User: The target is a GA module-containing protein from Bacillales: DLDHARQALTPDKASLQTAKTQLEQSINQPTDTTGMTTASLNAYNQKLQAARQKLTEINQVLNGNPTVQNINDKVTEANQAKDQLNTARQGLTLDKQPALTSLHGASNLSQAQQNNYTQQINAAQNHA

The starting antibody Fv is: VH: EVQLVESGGGLVQPGRSLRLSCAASGFTISSYAMHWARQVPGKGLEWVSGISWYGDRTEYADSVKGRFAMSRDNAKNSLYLEMNSLRTEDTALYYCAKDIQNRRSILYYGMDVWGQGTTVTVSS VL: DIQMTQSPSSLSASVGDRVTITCRASQSVLSYLSWYQQKPGKAPKLLINSASKLQSGVPPWFSGSGSGTDFTLTISSLQPEDFATYYCQQSFLYPWTFGQGTKVEIK

Backbone model:
């Protein structure tokens, strides 16, 4: 109705503050990166840096006199940065190559032992 | 024991180039983020550049971007700063520093080991 | 760039005094803030990272607090070896930036 339409035209910093808080929580989420592949760490770090830059943009909007459009665009951008960071965190991938290389260099193992250890290494779950 | 030793400082004219080196011992530089910082005598500290723990991705202070290039040689366990188009305001004591950030602790920062510095003077 | 402003620029204090140094960031740096001590003729020494995490070997009379834009380094009982210049430094966004420093002199 008209009252909801009029309220929708009024700048509402509260929604952006909420999106900011959720993004901060994602940035500060404890994350064990031990043993992850360089590619997955690089992807995660790129999203982490983008998320930090997005917080700077959000603060600039909050400290100014934003329009409704400015706020709505920044909420969308904040949620996208959060989702991309969370996805990159879930994409962190354990680097199994050092264990496979060590196994394949072991000269005292039978073929059955090598096959068994290779299977165990390949079945190891990724961290995330 | 973890040590960093800078070298390559000296007196140069404006517009010239200089290459600084930093030799690390007691740890493997390829495992850590590394930095250069500088200090004008009697003044405060200024971060100059950093290089990532996982590759050669570098970042620079605005005052040196486009003129300085940071790199490392993992085989020699050494860090380098190529300083081109030097200006008098680049005159400073230059430190290299190791960050606590590494592939196992990506969220933590702090320059926990510093060298003693090498002096660069840019003067006519 | 994120500007870091320390207060005061200098101070004089007696052994045993409680000393408080503040650092204000021009925008939030969350908890990505470090404190360094520098004595004349020496390289800086990291005291605190992540706003409040005391580094190994740093005396227990040092502490850090704060988050966002306002941070405090406290020396709860100043010792003769603590006269130095102290710097804060943010590691939230490149370029990293230092505060201008706070010189602590013993009376």
């Amino acid at each position: 109705d008209l009252d909801h339409a009029r309220q929708a035209l009024t700048p509402d910093k509260a929604s952006l503050q909420t999106a900011k808080t959720q993004l901060e929580q994602s940035i500060n989420q404890p994350t064990d990166t031990t043993g992850m592949t360089t590619a997955s760490l690089n992807a995660y770090n790129q999203k982490l840096q983008a998320a930090r830059q997005k917080l700077t943009e959000i603060n600039q909007v909050l400290n100014g006199n934003p329009t409704v459009q400015n706020i709505n665009d920044k909420v969308t951008e904040a949620n996208q940065a959060k989702d991309q960071l969370n996805t990159a965190r879930q994409g962190l991938t354990l680097d199994k190559q050092p264990a496979l290389t060590s196994l394949h260099g072991a000269s005292n193992l039978s073929q059955a032992q090598q096959n068994n250890y290779t299977q165990q290494i390949n079945a190891a779950q990724n961290h995330a | 024991e973890v040590q960093l030793v800078e070298s390559g400082g000296g007196l140069v004219q404006p517009g010239r180039s200089l290459r600084l080196s930093c030799a690390a011992s007691g740890f493997t530089i390829s495992s850590y983020a590394m930095h250069w910082a500088r200090q004008v005598p009697g003044k405060g500290l200024e971060w100059v550049s950093g290089i990532s723990w996982y590759g050669d991705r570098t970042e620079y202070a605005d005052s040196v971007k486009g003129r300085f290039a940071m790199s490392r040689d993992n085989a020699k366990n050494s860090l380098y700063l190529e300083m081109n188009s030097l200006r008098t305001e680049d005159t400073a004591l230059y430190y290299c520093a190791k960050d606590i950030q590494n592939r196992r602790s990506i969220l933590y920062y702090g320059m926990d080991v510093w060298g003693q510095g090498t002096t660069v003077t840019v003067s006519s | 760039d994120i500007q870091m402003t320390q207060s005061p620029s200098s101070l004089s204090a007696s052994v045993g005094d409680r000393v408080t140094i503040t650092c204000r960031a021009s925008q939030s740096v969350l908890s990505y803030l470090s404190w360094y001590q520098q004595k004349p003729g020496k390289a800086p020494k990291l005291l605190i990272n992540s706003a409040s995490k005391l580094q190994s070997g740093v005396p227990p009379w040092f502490s850090g607090s704060g988050s966002g834009t306002d941070f405090t380094l406290t020396i709860s009982s100043l010792q003769p070896e603590d006269f130095a210049t102290y710097y804060c430094q943010q590691s939230f966004l490149y370029p990293w930036t230092f505060g201008q420093g706070t010189k602590v002199e013993i009376k």

How does it sit?

Expert: Every structure and outcome here is a model's prediction, plausible but untested. Numbering is sequential along each chain; H: and L: mark the antibody's heavy and light chains, and unprefixed residues are the target's.

The Fv covers a mostly helical surface. CDR-H2 lies against L41, N42 and N45, while CDR-H3 reaches Y44 and the loop at T33. The light chain meets E24, N28, L55 and T56. H:Y109, L:Y32, L:F92 and L:L93 surround R52.

User: What does H:Y54W do?

Expert: H:Y54 rests against N42 and N45, hydrogen bonding to N45. The substitution is predicted to boost binding and enters the parent sequence. Tryptophan gives up that bond but also reaches L41, so broader coverage of the helix probably matters more. Elsewhere, H:R103 gains a backbone bond with T34, H:L107 meets N28 and L:Y94 meets Q49.

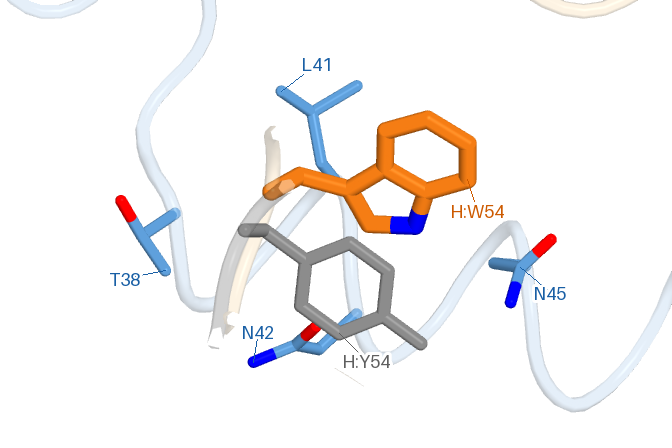
H:Y54W near L41, N42 and N45, with the old side chain gray, the new one orange and target residues blue. Throughout, dashed lines are the polar contacts of just the one model drawn; some don't hold up in repeat predictions, and the text doesn't count them.

User: And L:F92K with L:L93F?

Expert: Both original residues lean on R52; L:F92 also contacts L55 and bonds to R52 through its backbone. Computed binding goes down sharply. No reliable pose emerges. Lysine beside a positive arginine may be unfavorable, though the bulkier phenylalanine could share the blame.

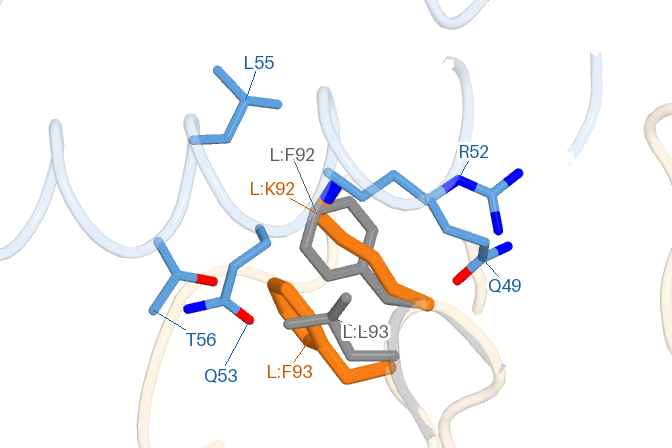
L:F92K and L:L93F overlaid on the parent pose, near R52, L55 and T56.

User: What about H:L107M with L:L93Y?

Expert: H:L107 touches N28 and L48, and L:L93 touches R52. This pair is predicted to diminish binding greatly. The model cannot place the antibody with confidence. Both designs with a ring at L:93 suggest limited room there, but neither isolates that substitution.

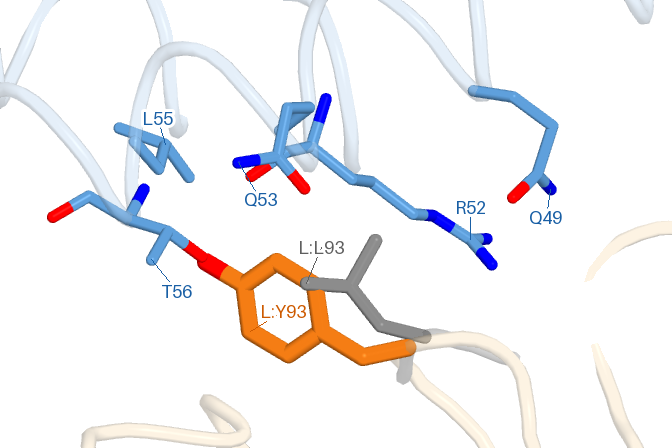
L:L93Y overlaid on the parent pose, near R52, Q53 and T56.

User: How does H:W54M fare?

Expert: H:W54 spans L41, N42 and N45. With methionine, computed binding goes far down. The pose becomes uncertain, suggesting that a flexible hydrophobic chain cannot replace a broad ring.

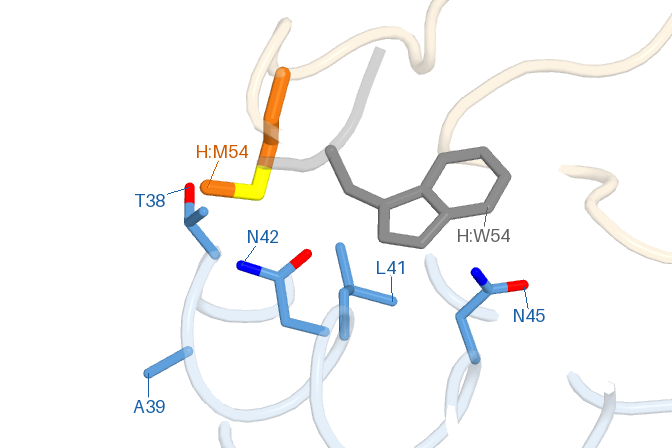
H:W54M overlaid on the parent pose, near L41, N42 and N45.

User: What happens with L:Q27Y?

Expert: L:Q27, in CDR-L1, touches and hydrogen bonds to T56. Computed binding goes up, so the parent sequence takes this substitution. Tyrosine keeps the T56 contact and extends to Q60; covering another helical turn probably outweighs the lost bond.

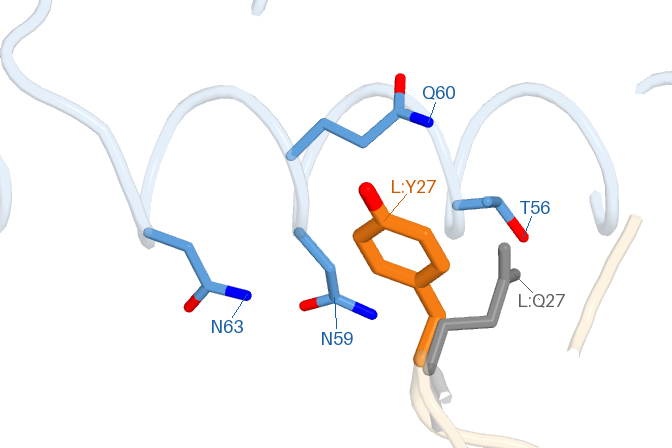
L:Q27Y beside T56, N59 and Q60.

User: And H:W54T?

Expert: In the current parent sequence, H:W54 covers L41, N42 and N45 and hydrogen bonds to N42. Threonine is predicted to diminish binding severely. It only grazes T38 and N42, apparently too small to cover the patch. The bonds from H:R103 to T33 and L:Y32 to N28 also give way to other contacts.

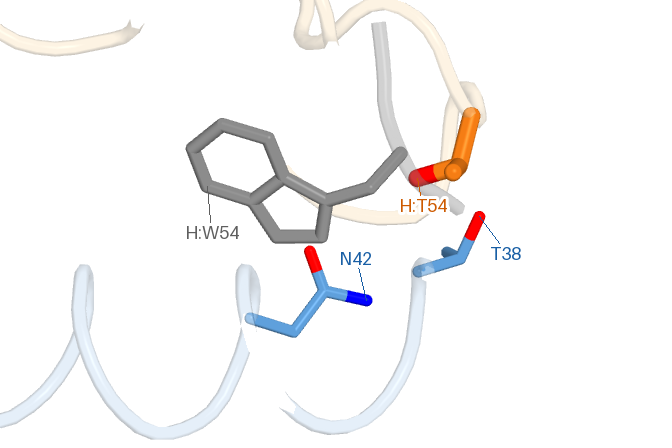
H:W54T near T38 and N42, with the parent overlaid on the new pose.

User: What does H:G55A do?

Expert: H:G55 just brushes T38. Computed binding is essentially unchanged, and glycine stays. Alanine skims T38 and N42, its methyl probably too peripheral to matter.

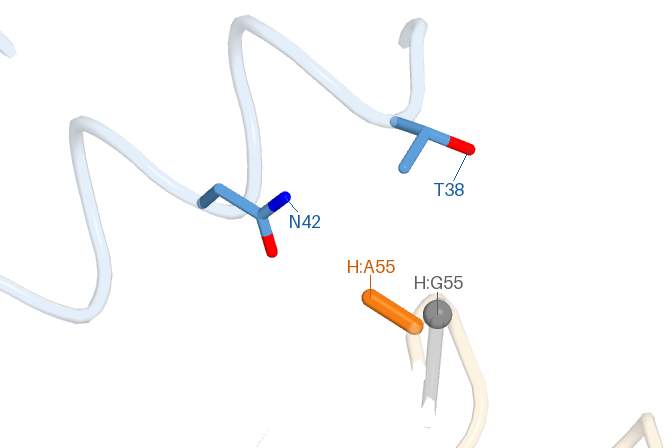
H:G55A beside T38 and N42.

User: How about H:S105G with L:S28D?

Expert: H:S105 has no consistent target contact at this stage, and L:S28 lightly touches N59. Together the substitutions send computed binding steeply down. No dependable pose results, which the sparse original contacts do not explain. Glycine might loosen CDR-H3, or aspartate might repel E24.

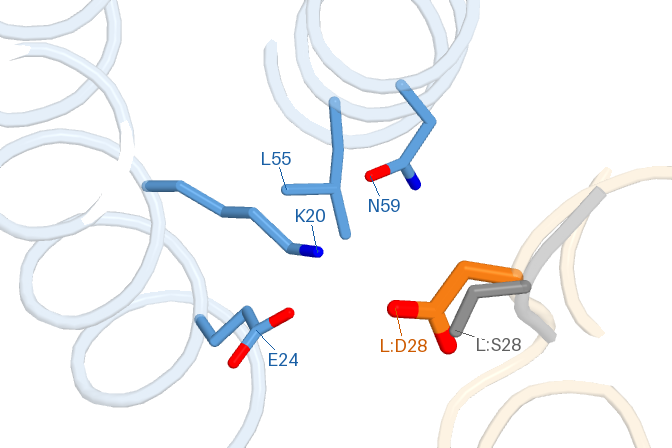
L:S28D overlaid on the parent pose, near K20, E24, L55 and N59.

User: And H:R57Y with H:I106L?

Expert: H:R57 grazes N42, N45 and Q46, while H:I106 lies against T33 and Y44. The pair is predicted to boost binding, and both join the parent sequence. Tyrosine settles against N45 and Q49, and leucine against Y44 and N45. H:D56 now contacts T38 and bonds to N42, and the H:R104 backbone bonds to T33. A closer fit around N45 is a plausible cause, though neither substitution can be credited alone.

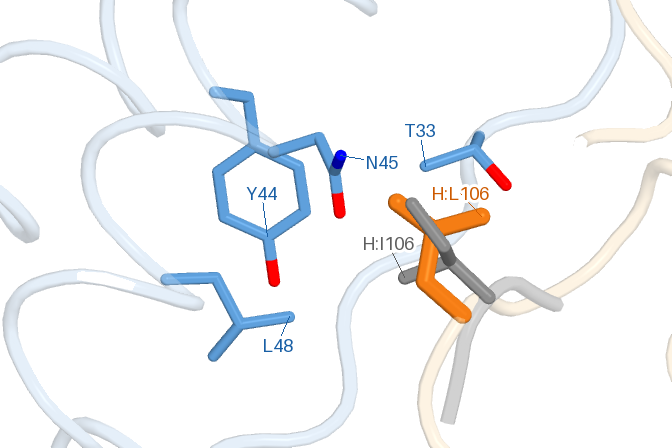
H:I106L among T33, Y44, N45 and L48.

User: What about L:S91K?

Expert: The L:S91 backbone hydrogen bonds to R52. Computed binding goes down. Lysine hardly touches R52, and H:Y109 loses its hold on that arginine, although L:Y32 gains a bond to it. A long, positive side chain probably disturbs the arrangement around R52.

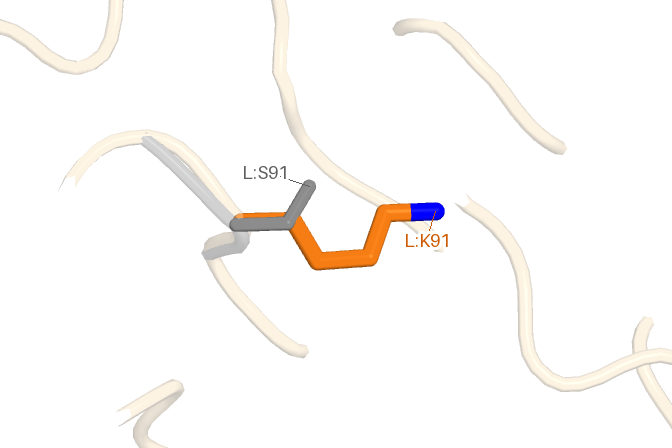
L:S91K, with no target residue close enough to draw.

User: What comes of H:Y57D with H:Y109L?

Expert: H:Y57 covers N45 and Q49; H:Y109 lies against R52 and hydrogen bonds to it. This design is predicted to diminish binding greatly. Aspartate bonds to N45, but leucine makes no lasting contact, and H:D56 and H:L107 lose their contacts with T38, N42 and N28. One new bond seemingly cannot repay the loss of two rings.

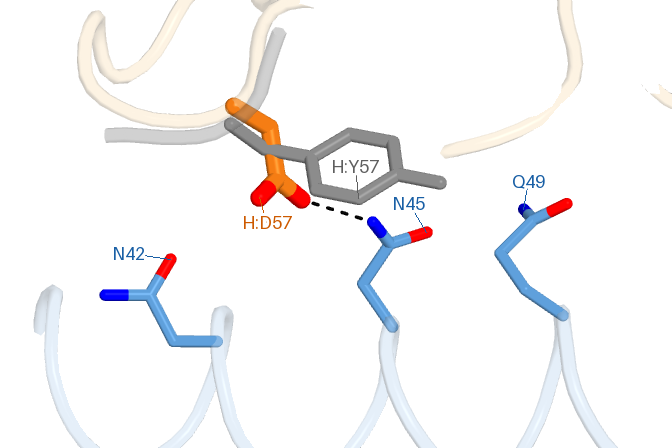
H:Y57D near N42, N45 and Q49.

User: And H:R103S?

Expert: H:R103 bonds to T33 and T34 through its backbone. Predicted binding holds about level, and the parent sequence keeps arginine. Serine preserves those bonds, suggesting that the main chain does the work here.

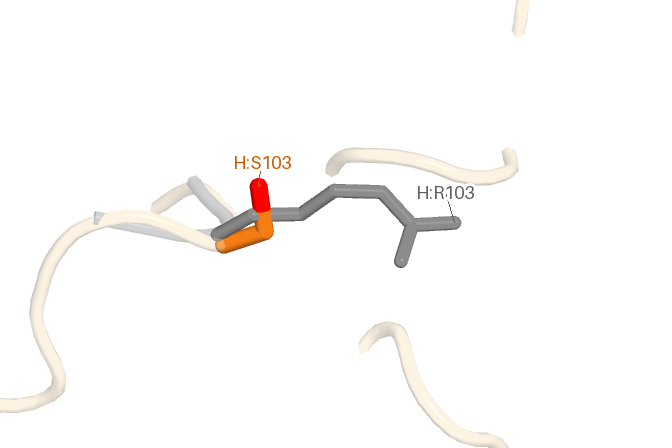
H:R103S, with no target residue near enough to show.

User: How does H:S105N with H:L107I fare?

Expert: The H:S105 backbone now bonds to T33, and H:L107 rests on N28. The design is predicted to diminish binding. Asparagine keeps the T33 bond, whereas isoleucine leaves N28 and only brushes P30 and R52. Its earlier branching may fit poorly, though asparagine could also contribute.

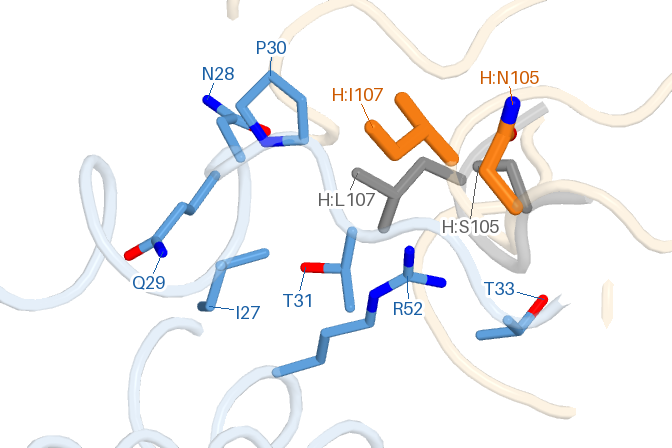
H:L107I and H:S105N near N28, P30, T33 and R52.

User: What about H:L107Y with L:L30F?

Expert: H:L107 contacts N28, and L:L30 contacts E24 and L55. With both replaced, computed binding goes down. Phenylalanine keeps its predecessor's partners and adds N28, but tyrosine merely grazes T31. Despite some new contacts, H:Y109 releases R52 and H:D56 loses its N42 bond, so the larger rings may shift the fit.

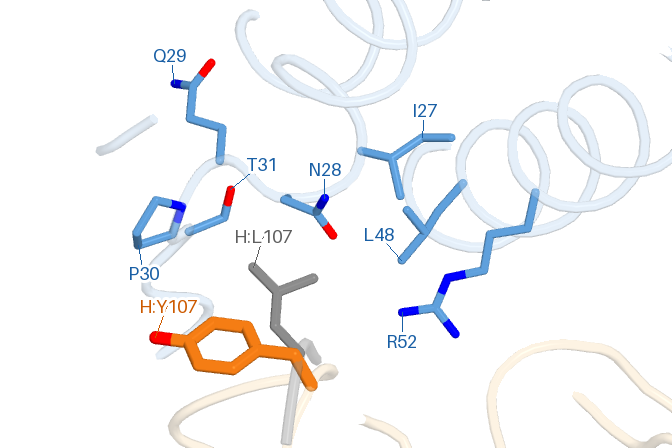
H:L107Y near N28, P30 and T31.

User: And H:R103K with L:Y94D?

Expert: H:R103 holds T33 and T34 by its backbone, while L:Y94 lies against Q49. Computed binding goes down a long way. Lysine retains the backbone bonds, but aspartate scarcely reaches Q49. Among other shifts, H:L107 leaves N28 and H:Y109 loses its R52 bond. Since H:103 tolerates serine, removing the tyrosine is the likelier cause.

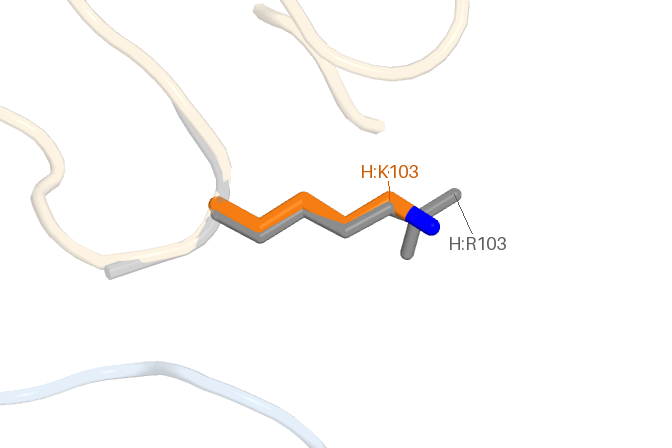
H:R103K, with no target residue within drawing range.

User: What does L:F92W do?

Expert: L:F92 sits against R52 and L55, with a backbone bond to R52. Tryptophan is predicted to diminish binding. It keeps those contacts, reaches I27 and bonds to T56, yet H:R104 and H:S105 lose their bonds to T33 as CDR-H3's contacts rearrange. The larger ring may gain locally at the expense of the distant loop.

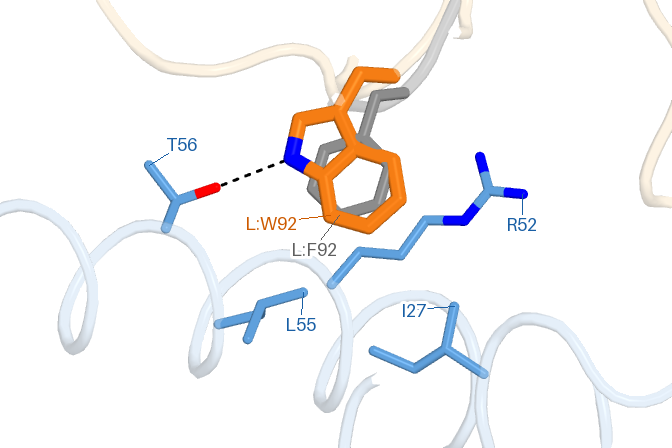
L:F92W among I27, R52, L55 and T56.

User: How about H:R103K with L:Y94R?

Expert: Again, the original residues supply backbone bonds to T33 and T34 and a ring against Q49. The pair is predicted to diminish binding markedly. Lysine keeps those bonds, but arginine makes only glancing contact with Q49. H:R104 loses a T33 bond, H:Y109 its R52 bond and H:L107 its N28 contact. Both charges at L:94 fare similarly, pointing to the missing ring, although H:R103K accompanies each.

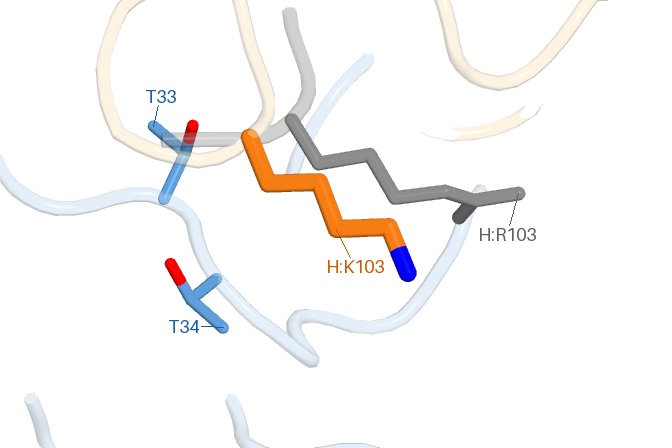
H:R103K beside T33 and T34.

User: Which design comes out best overall?

Expert: The one carrying H:Y54W, H:R57Y, H:I106L and L:Q27Y. Its computed binding is far above the starting design's, and its interface is modelled with confidence.

Its sequence is: VH: EVQLVESGGGLVQPGRSLRLSCAASGFTISSYAMHWARQVPGKGLEWVSGISWWGDYTEYADSVKGRFAMSRDNAKNSLYLEMNSLRTEDTALYYCAKDIQNRRSLLYYGMDVWGQGTTVTVSS VL: DIQMTQSPSSLSASVGDRVTITCRASYSVLSYLSWYQQKPGKAPKLLINSASKLQSGVPPWFSGSGSGTDFTLTISSLQPEDFATYYCQQSFLYPWTFGQGTKVEIK

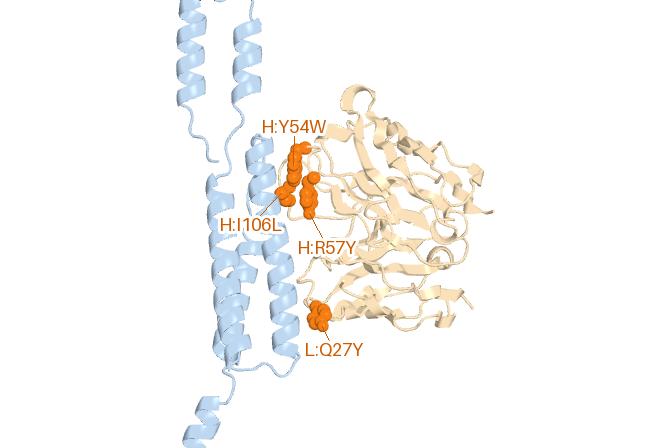
The whole final complex, with the target pale blue, the binder pale orange and side chains that differ from the start as orange spheres.

User: What does this target want from a binder?

Expert: The predictions favor broad aromatic side chains along its helices: tryptophan at H:54 over L41, N42 and N45, and tyrosine at L:27 along T56, N59 and Q60. Tyrosines at H:57 and L:94 near Q49, and leucines at H:106, H:107, L:30 and L:93, also appear suitable, though that evidence comes from paired substitutions.

R52 is a hub, favoring the rings of H:Y109, L:Y32 and L:F92 with a small serine at L:91. Several designs with lower computed binding lose the H:Y109 bond to it. The T33–T34 loop takes backbone bonds from H:103 to H:105, so loop shape probably matters most there.

The predictions argue against replacing contacting rings with small, flexible or charged side chains, placing lysine near R52, or enlarging L:F92. Added contacts appear worthwhile only when the hold on R52 and the T33 loop survives.